# Reading a minibinder interface on a redoxin, mutation by mutation

The target, a redoxin domain-containing protein from Bacteroidota: MNTQQKAIPKSQAPALEVKLLNGDTWSLKKQNPDFFTMVIFYRGLHCPLFKKYLEKLNEIQGDLEFKGVNVIAISMDPEVRARKSKMDWNIENVNLGCEMDAETAAKWGLYLSESISPSETPLFSEPGLFLVKPDNELYYANVSSNPWGRPFLPSFVQLMDFLKSSNYPARGEVVQL

The starting design, a 68-residue minibinder: QSLFERFEEEMLEMQLEQLMEDFMEIMMEFRQANENGNSEYSADDLEEALMFYVFEMQDVIRRLRRFQ

Folding the sequences together gives this model.
């Protein structure tokens, strides 16, 4: 089946279930954050840029949680590679989801790349960052076809206060012209 | 300068500082990988990452120009 659906703001977020390193299944729909679930799709163990990005996440995750934002970082990596990232990347506080399949990545509108170096898995997703409300409404979407398209995470810590105080609505909801 | 413009400028300045710190750390790891193989990443992978950091820093600098 070929799905054309993307993750669209103001709509229900697509289904998302991934494997955690403890063997449990994590499900987006079962999350009950005070404000948002932040879903970060990262490229995988092969990418030093995401090593540094998730290390910054690890440093500020408590600030995000204090503002009601729970975070998961998800890749298409097999469990063994995600576990190596957890061990090697100094990201002990970061919740990692792994083994996301290509169909799920496509439903979220992520770009996929084939390997061009020995360090890369045969197929992996390029970056994405989403904010999802407790009722599963998608609030924010950022997707890039390349490794440099990742939003600066500390901006979200300060942004949360503005969004709460202003009750600013999700934008980008129009799908057809 | 509006509050939104000041916020954006401050975040871009913080982002640039972070990119510079990350670039320097990866540069040191690249030297170790290139000189003696002492890194979890190949020198080629680290070189690629350094190129992307340069691009990102250039992009942030370009965006900062809007705030004169």
């Amino acid at each position: 089946m070929n799905t054309q659906q993307k993750a669209i703001p103001k709509s229900q977020a697509p289904a998302l279930e991934v494997k955690l390193l403890n063997g449990d299944t994590w499900s987006l729909k079962k999350q009950n954050p005070d404000f948002f679930t932040m879903v970060i799709f990262y490229r995988g163990l092969h990418c030093p840029l995401f090593k540094k990005y998730l290390e910054k996440l690890n440093e500020i995750q408590g600030d995000l949680e204090f503002k009601g934002v729970n975070v998961i970082a998800i890749s298409m990596d097999p469990e063994v590679r995600a576990r190596k990232s957890k061990m090697d990347w100094n990201i002990e506080n970061v919740n990692l989801g792994c083994e996301m399949d290509a169909e799920t990545a496509a439903k979220w509108g992520l770009y996929l790349s084939e390997s061009i170096s020995p360090s890369e898995t045969p197929l992996f997703s390029e970056p994405g960052l989403f904010l999802v409300k407790p009722d599963n409404e998608l609030y924010y979407a950022n997707v890039s076809s390349n490794p440099w398209g990742r939003p600066f995470l500390p901006s979200f810590v300060q942004l949360m206060d503005f969004l709460k105080s202003s009750n600013y609505p999700a934008r980008g909801e129009v799908v057809q012209l | 300068q509006s509050l939104f413009e000041r916020f954006e400028e401050e975040m871009l300045e913080m982002q640039l500082e972070q990119l510079m710190e990350d670039f320097m750390e990866i540069m040191m790891e690249f030297r170790q990988a290139n000189e003696n193989g002492n890194s979890e990443y190949s020198a080629d992978d680290l070189e690629e990452a350094l190129m992307f950091y340069v691009f990102e820093m250039q992009d942030v600098i370009r965006r900062l120009r809007r705030f004169q």

All structures and outcomes here come from computation, and none has been measured at the bench.

The binder's first helix runs past target residues F162, Q158, S155, F152, K56 and K52. Its connecting loop reaches target L45, K51 and W89. Its second helix covers a mostly nonpolar patch formed by target P48, L49, P147 and W148, with R150 alongside.

## Variant 1: M11Y/D22H

In the binder's first helix, M11 rests against target S155 and D22 against target K52. The pair of mutations brings a large predicted loss relative to the starting design.

Y11 contacts target F152, S155 and Q158, hydrogen-bonding to the last, while H22 stays against K52. Extra contacts evidently guarantee nothing. The ring may fit awkwardly, or removing a negative charge beside a lysine may be costly.

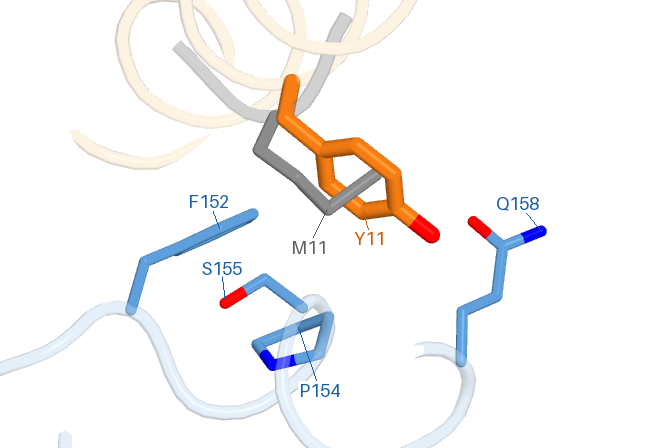
M11Y beside target F152, P154, S155 and Q158, with the old side chain gray, the new one orange and target residues blue. These views use one predicted model apiece and draw its polar contacts as dashes; the description keeps to bonds found in a majority of the models.

## Variant 2: S42P

Binder S42 lies in the loop and makes no lasting contact with the target. With proline, predicted binding is essentially unchanged, and the starting design remains the running best.

P42 only grazes target S119. Binder E40 gains a hydrogen bond to target W89, without evident benefit.

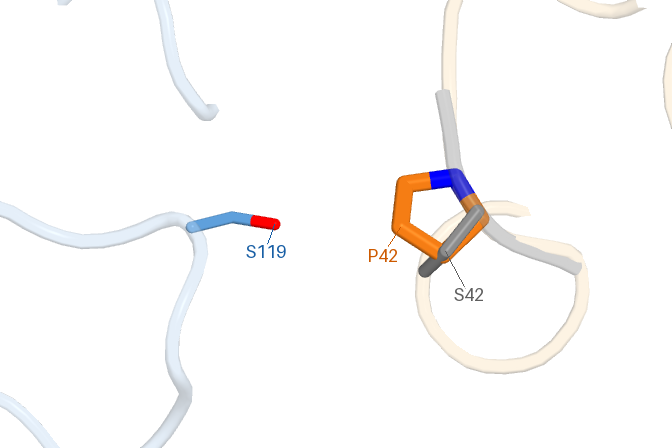
S42P near target S119.

## Variant 3: F52V/Y53S/F55A

Three aromatic residues of the second helix shrink together. Binder F52 touches target L49, P147 and W148, while Y53 touches L49 and F55 touches W148. This variant is expected to be a weaker binder.

V52 keeps its partners, but S53 and A55 lose theirs, and binder Y41 loses its hydrogen bond to the backbone of target L45. Thinner coverage of the nonpolar patch is a plausible cause.

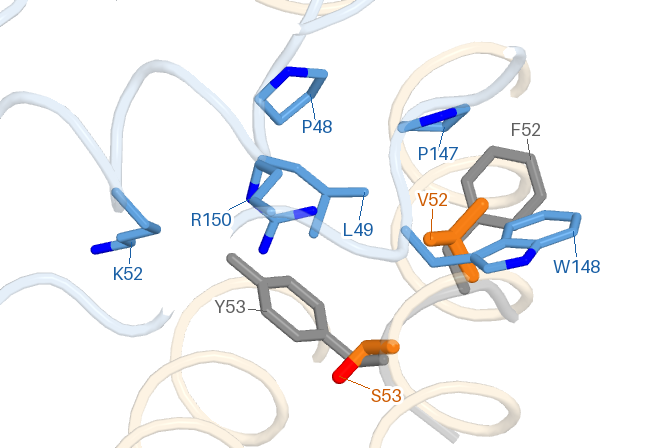
F52V and Y53S with target P48, L49, K52, P147, W148 and R150.

## Variant 4: F55L

Here binder F55, which leans on target W148, changes alone. Predicted affinity stays about level, and the mutation is not kept.

L55 has no stable target contact, so this contact with W148 appears dispensable. That points tentatively to positions 52 and 53 for the previous loss, although alanine is smaller than leucine.

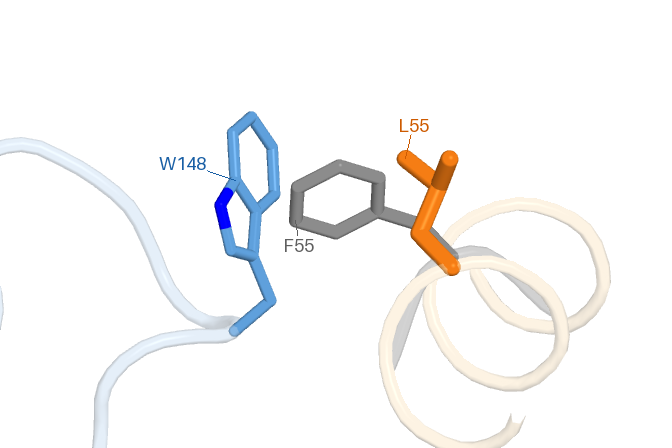
F55L beside target W148.

## Variant 5: M11L/E56S

Binder M11 touches target S155, while E56, in the second helix, lies against target W148 and forms a salt bridge with R150. These mutations are expected to reduce affinity sharply.

L11 still meets S155. S56 hydrogen-bonds to the W148 backbone, but the salt bridge is gone. Losing that charge pair is a likely cause, though replacing methionine may also contribute, as it may in variant 1.

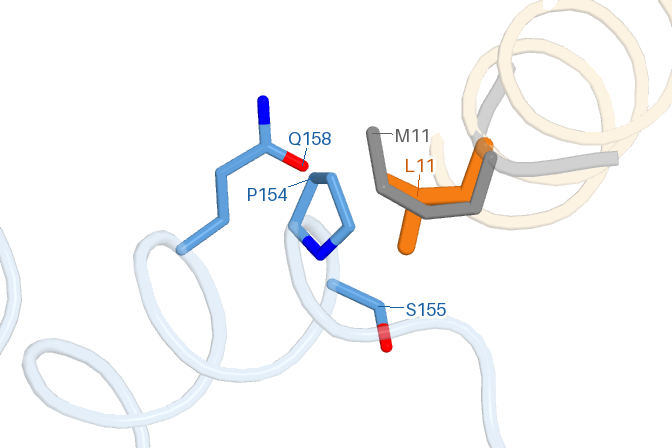
M11L with target P154, S155 and Q158.

## Variant 6: M14L/A49Y/E56I

Binder M14, in the first helix, contacts target F152. In the second, A49 sits against target P48 and E56 pairs with R150. The result is a much poorer predicted binder.

No reliable bound arrangement emerges, so the new contacts cannot be read. Tyrosine might crowd P48, and isoleucine cannot form a salt bridge, but the individual effects are unresolved.

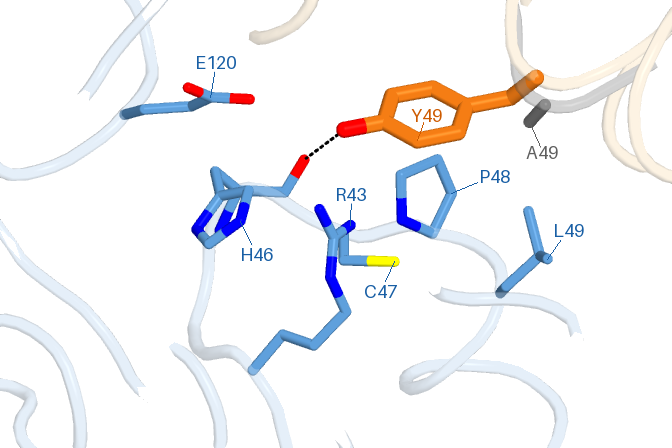
A49Y among target R43, H46, C47, P48, L49 and E120.

## Variant 7: E25Y/Y53Q

Binder E25, in the first helix, forms a salt bridge with target K52 but also lies near the like-charged target E55. Binder Y53 covers target L49. Predicted binding is reduced.

Y25 lies against target K51 and K52 without pairing charges, and Q53 scarcely reaches L49 or R150. The binder also loses the I26 contact with K52, the E40 salt bridge to K51 and the Y41 bond to L45. Both lost charge pairing and poorer nonpolar coverage could matter.

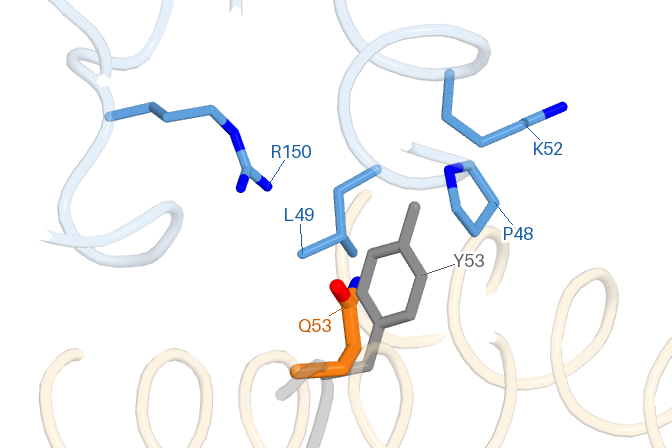
Y53Q with target P48, L49, K52 and R150.

## Variant 8: E40A

In the binder's loop, E40 forms a salt bridge with target K51, close to the negative target D88. Alanine leaves predicted binding about the same, so the starting design still stands.

A40 makes no steady contact, while binder L46 now meets target P48. Attraction to K51 and repulsion from D88 may roughly cancel, which would make this salt bridge worth little overall.

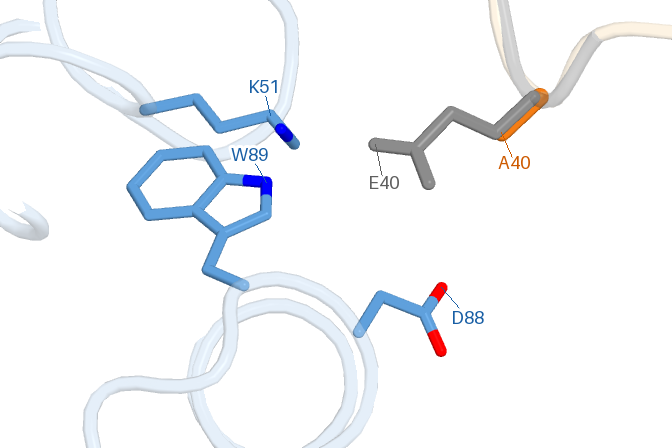
E40A near target K51, D88 and W89.

## Variant 9: Q15E/E25D/E40Q

Binder Q15, in the first helix, touches target F152. E25 and E40 pair with target K52 and K51 respectively, each near an acidic target residue. The combination is expected to enhance affinity and becomes the running best.

E15 still touches F152, and D25 keeps the K52 salt bridge without the close approach to target E55. Neutral Q40 only brushes the target, and binder L46 meets target P48. Relief of charge repulsion is a reasonable explanation, though no single mutation can be credited.

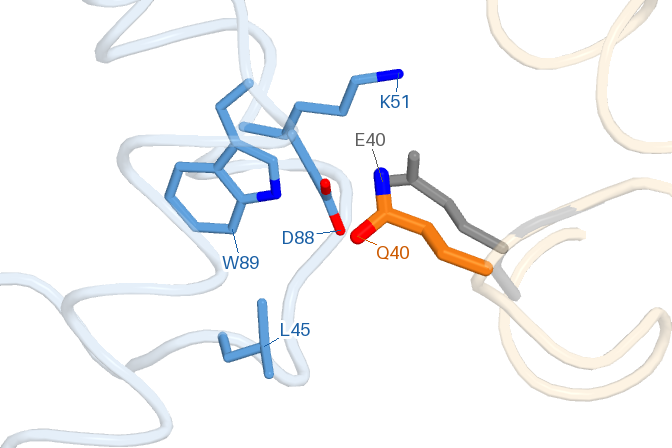
E40Q with target L45, K51, D88 and W89.

## Variant 10: Y41V

The binder's loop residue Y41 rests on target H46 and P48 and hydrogen-bonds to W89 and the L45 backbone. Valine gives a predicted loss against the new running best.

V41 holds none of these contacts, probably because it is too short to reach them.

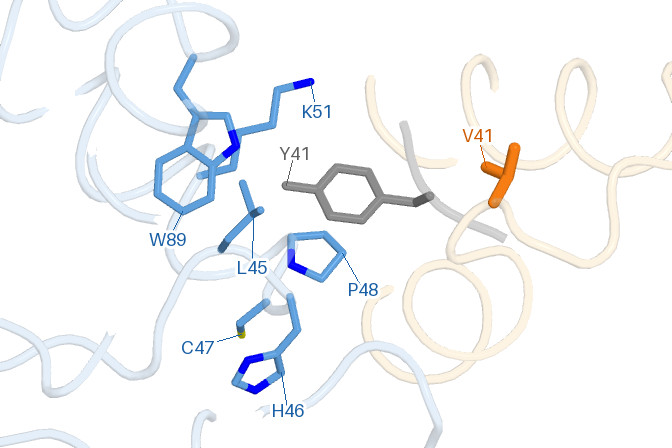
Y41V with target L45, H46, C47, P48, K51 and W89.

## Variant 11: D22T/E56K

Binder D22 lies against target K52. E56 contacts target W148, bonds to the G149 backbone and pairs with R150. This variant is expected to be a far weaker binder.

The complex cannot be placed with confidence. Lysine would put positive charge beside R150, a plausible source of repulsion, but the acid near K52 disappears too.

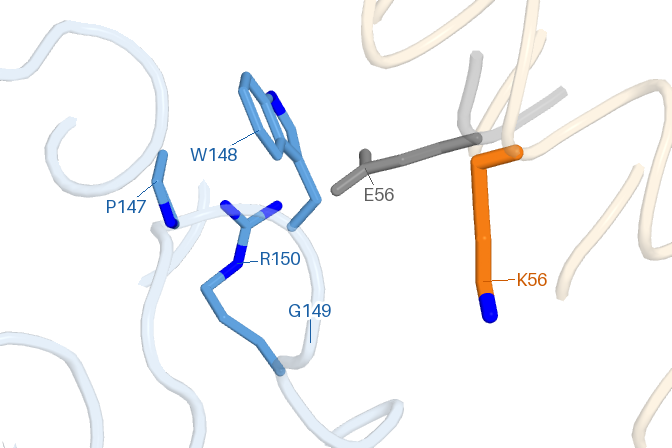
E56K with target P147, W148, G149 and R150.

## Variant 12: M57I

Binder M57, in the second helix, has no persistent target contact. The mutation is about neutral for predicted binding and is left behind.

I57 does not engage the target either, which fits the lack of effect.

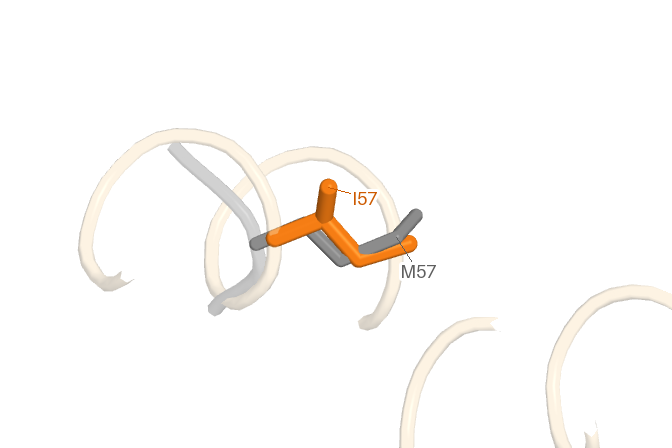
M57I, with no target residue near enough to draw.

## Variant 13: F52I

Binder F52 sits against target L49, P147 and W148. Isoleucine makes a better predicted binder and joins Q15E/E25D/E40Q in the running best.

I52 touches the same residues, so the contacts alone do not explain the gain. A branched aliphatic side chain may fit this patch better than a ring. The related valine in variant 3 came with other mutations, leaving its own effect unknown.

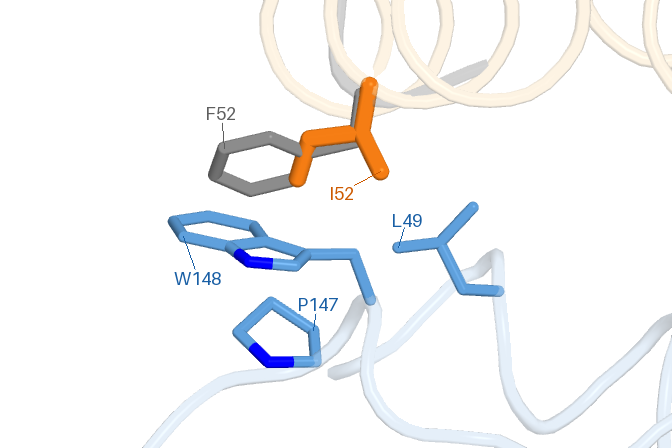
F52I against target L49, P147 and W148.

## Variant 14: D25T/L46H

Binder D25 forms the salt bridge with target K52, and L46, in the second helix, touches target P48. Predicted binding is greatly reduced.

Both new residues keep those neighbours, but the salt bridge vanishes. Binder Y41 loses its bond to target L45, and binder D45 approaches the like-charged target E120. Poorer electrostatics, a polar histidine against proline, or both may be responsible.

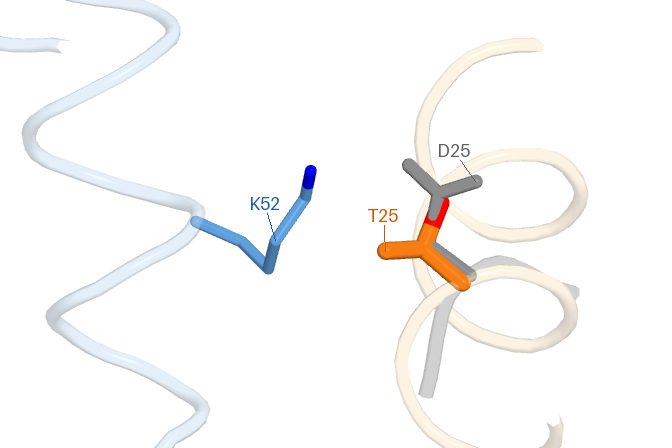
D25T beside target K52.

## Variant 15: N34R/Y41F

Binder N34, in the first helix, has no regular target partner. Y41 contacts target H46 and P48 and hydrogen-bonds to L45 and W89. The outcome is a predicted gain, and both mutations are kept.

F41 gives up the hydrogen bonds but nestles among target H46, C47, P48, K51 and W89. Binder Q40 now touches K51 and bonds to W89. Read alongside Y41V, this suggests that the ring matters more than the hydroxyl. R34 stays off the target, though an indirect contribution cannot be excluded.

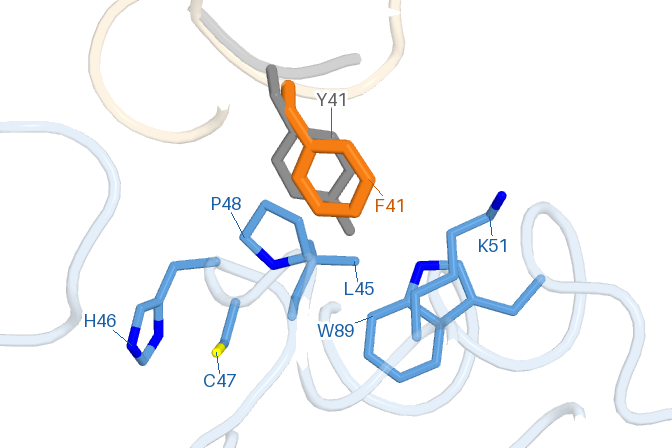
Y41F with target L45, H46, C47, P48, K51 and W89.

## The final design: Q15E/E25D/N34R/E40Q/Y41F/F52I

Variant 15 is the best overall, with a confidently modelled interface, and is expected to be a much stronger binder than the starting design.

Its sequence: QSLFERFEEEMLEMELEQLMEDFMDIMMEFRQARENGNSQFSADDLEEALMIYVFEMQDVIRRLRRFQ

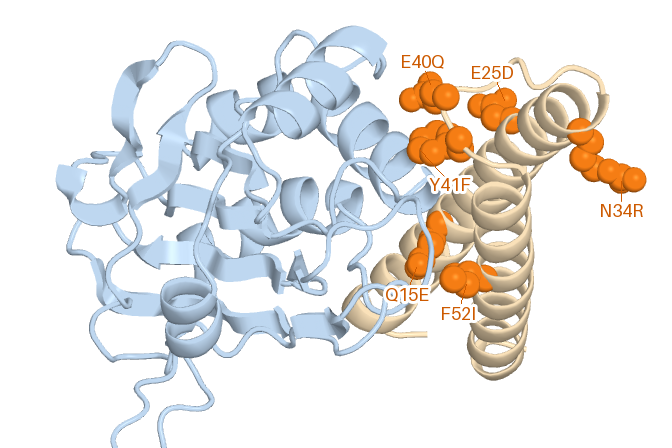
The final complex, with the target pale blue, the binder pale orange and side chains that differ from the start as orange spheres.

## What this target wants

The predictions favor nonpolar coverage around target P48, L49 and W148. That means an aromatic ring at binder position 41, isoleucine over phenylalanine at 52, and probably a large side chain such as tyrosine at 53. Binder M11, M14, L46 and A49 are prudent to retain, although their replacements appear only alongside other mutations. Binder F4, F7 and Q18 also line the interface but are untested.

They also favor acidic residues facing the target's positive charges: aspartate at binder position 25, and perhaps 22, for K52, and glutamate at 56 for R150. Every variant replacing E56 shows a large predicted loss, though none changes it alone. Position 40, near target D88, can be neutral, and positions 42, 55 and 57 tolerate the substitutions tried. The changes to avoid are shrinking the ring at 41 to valine, uncovering target L49, and removing or reversing the charges that meet target K52 and R150.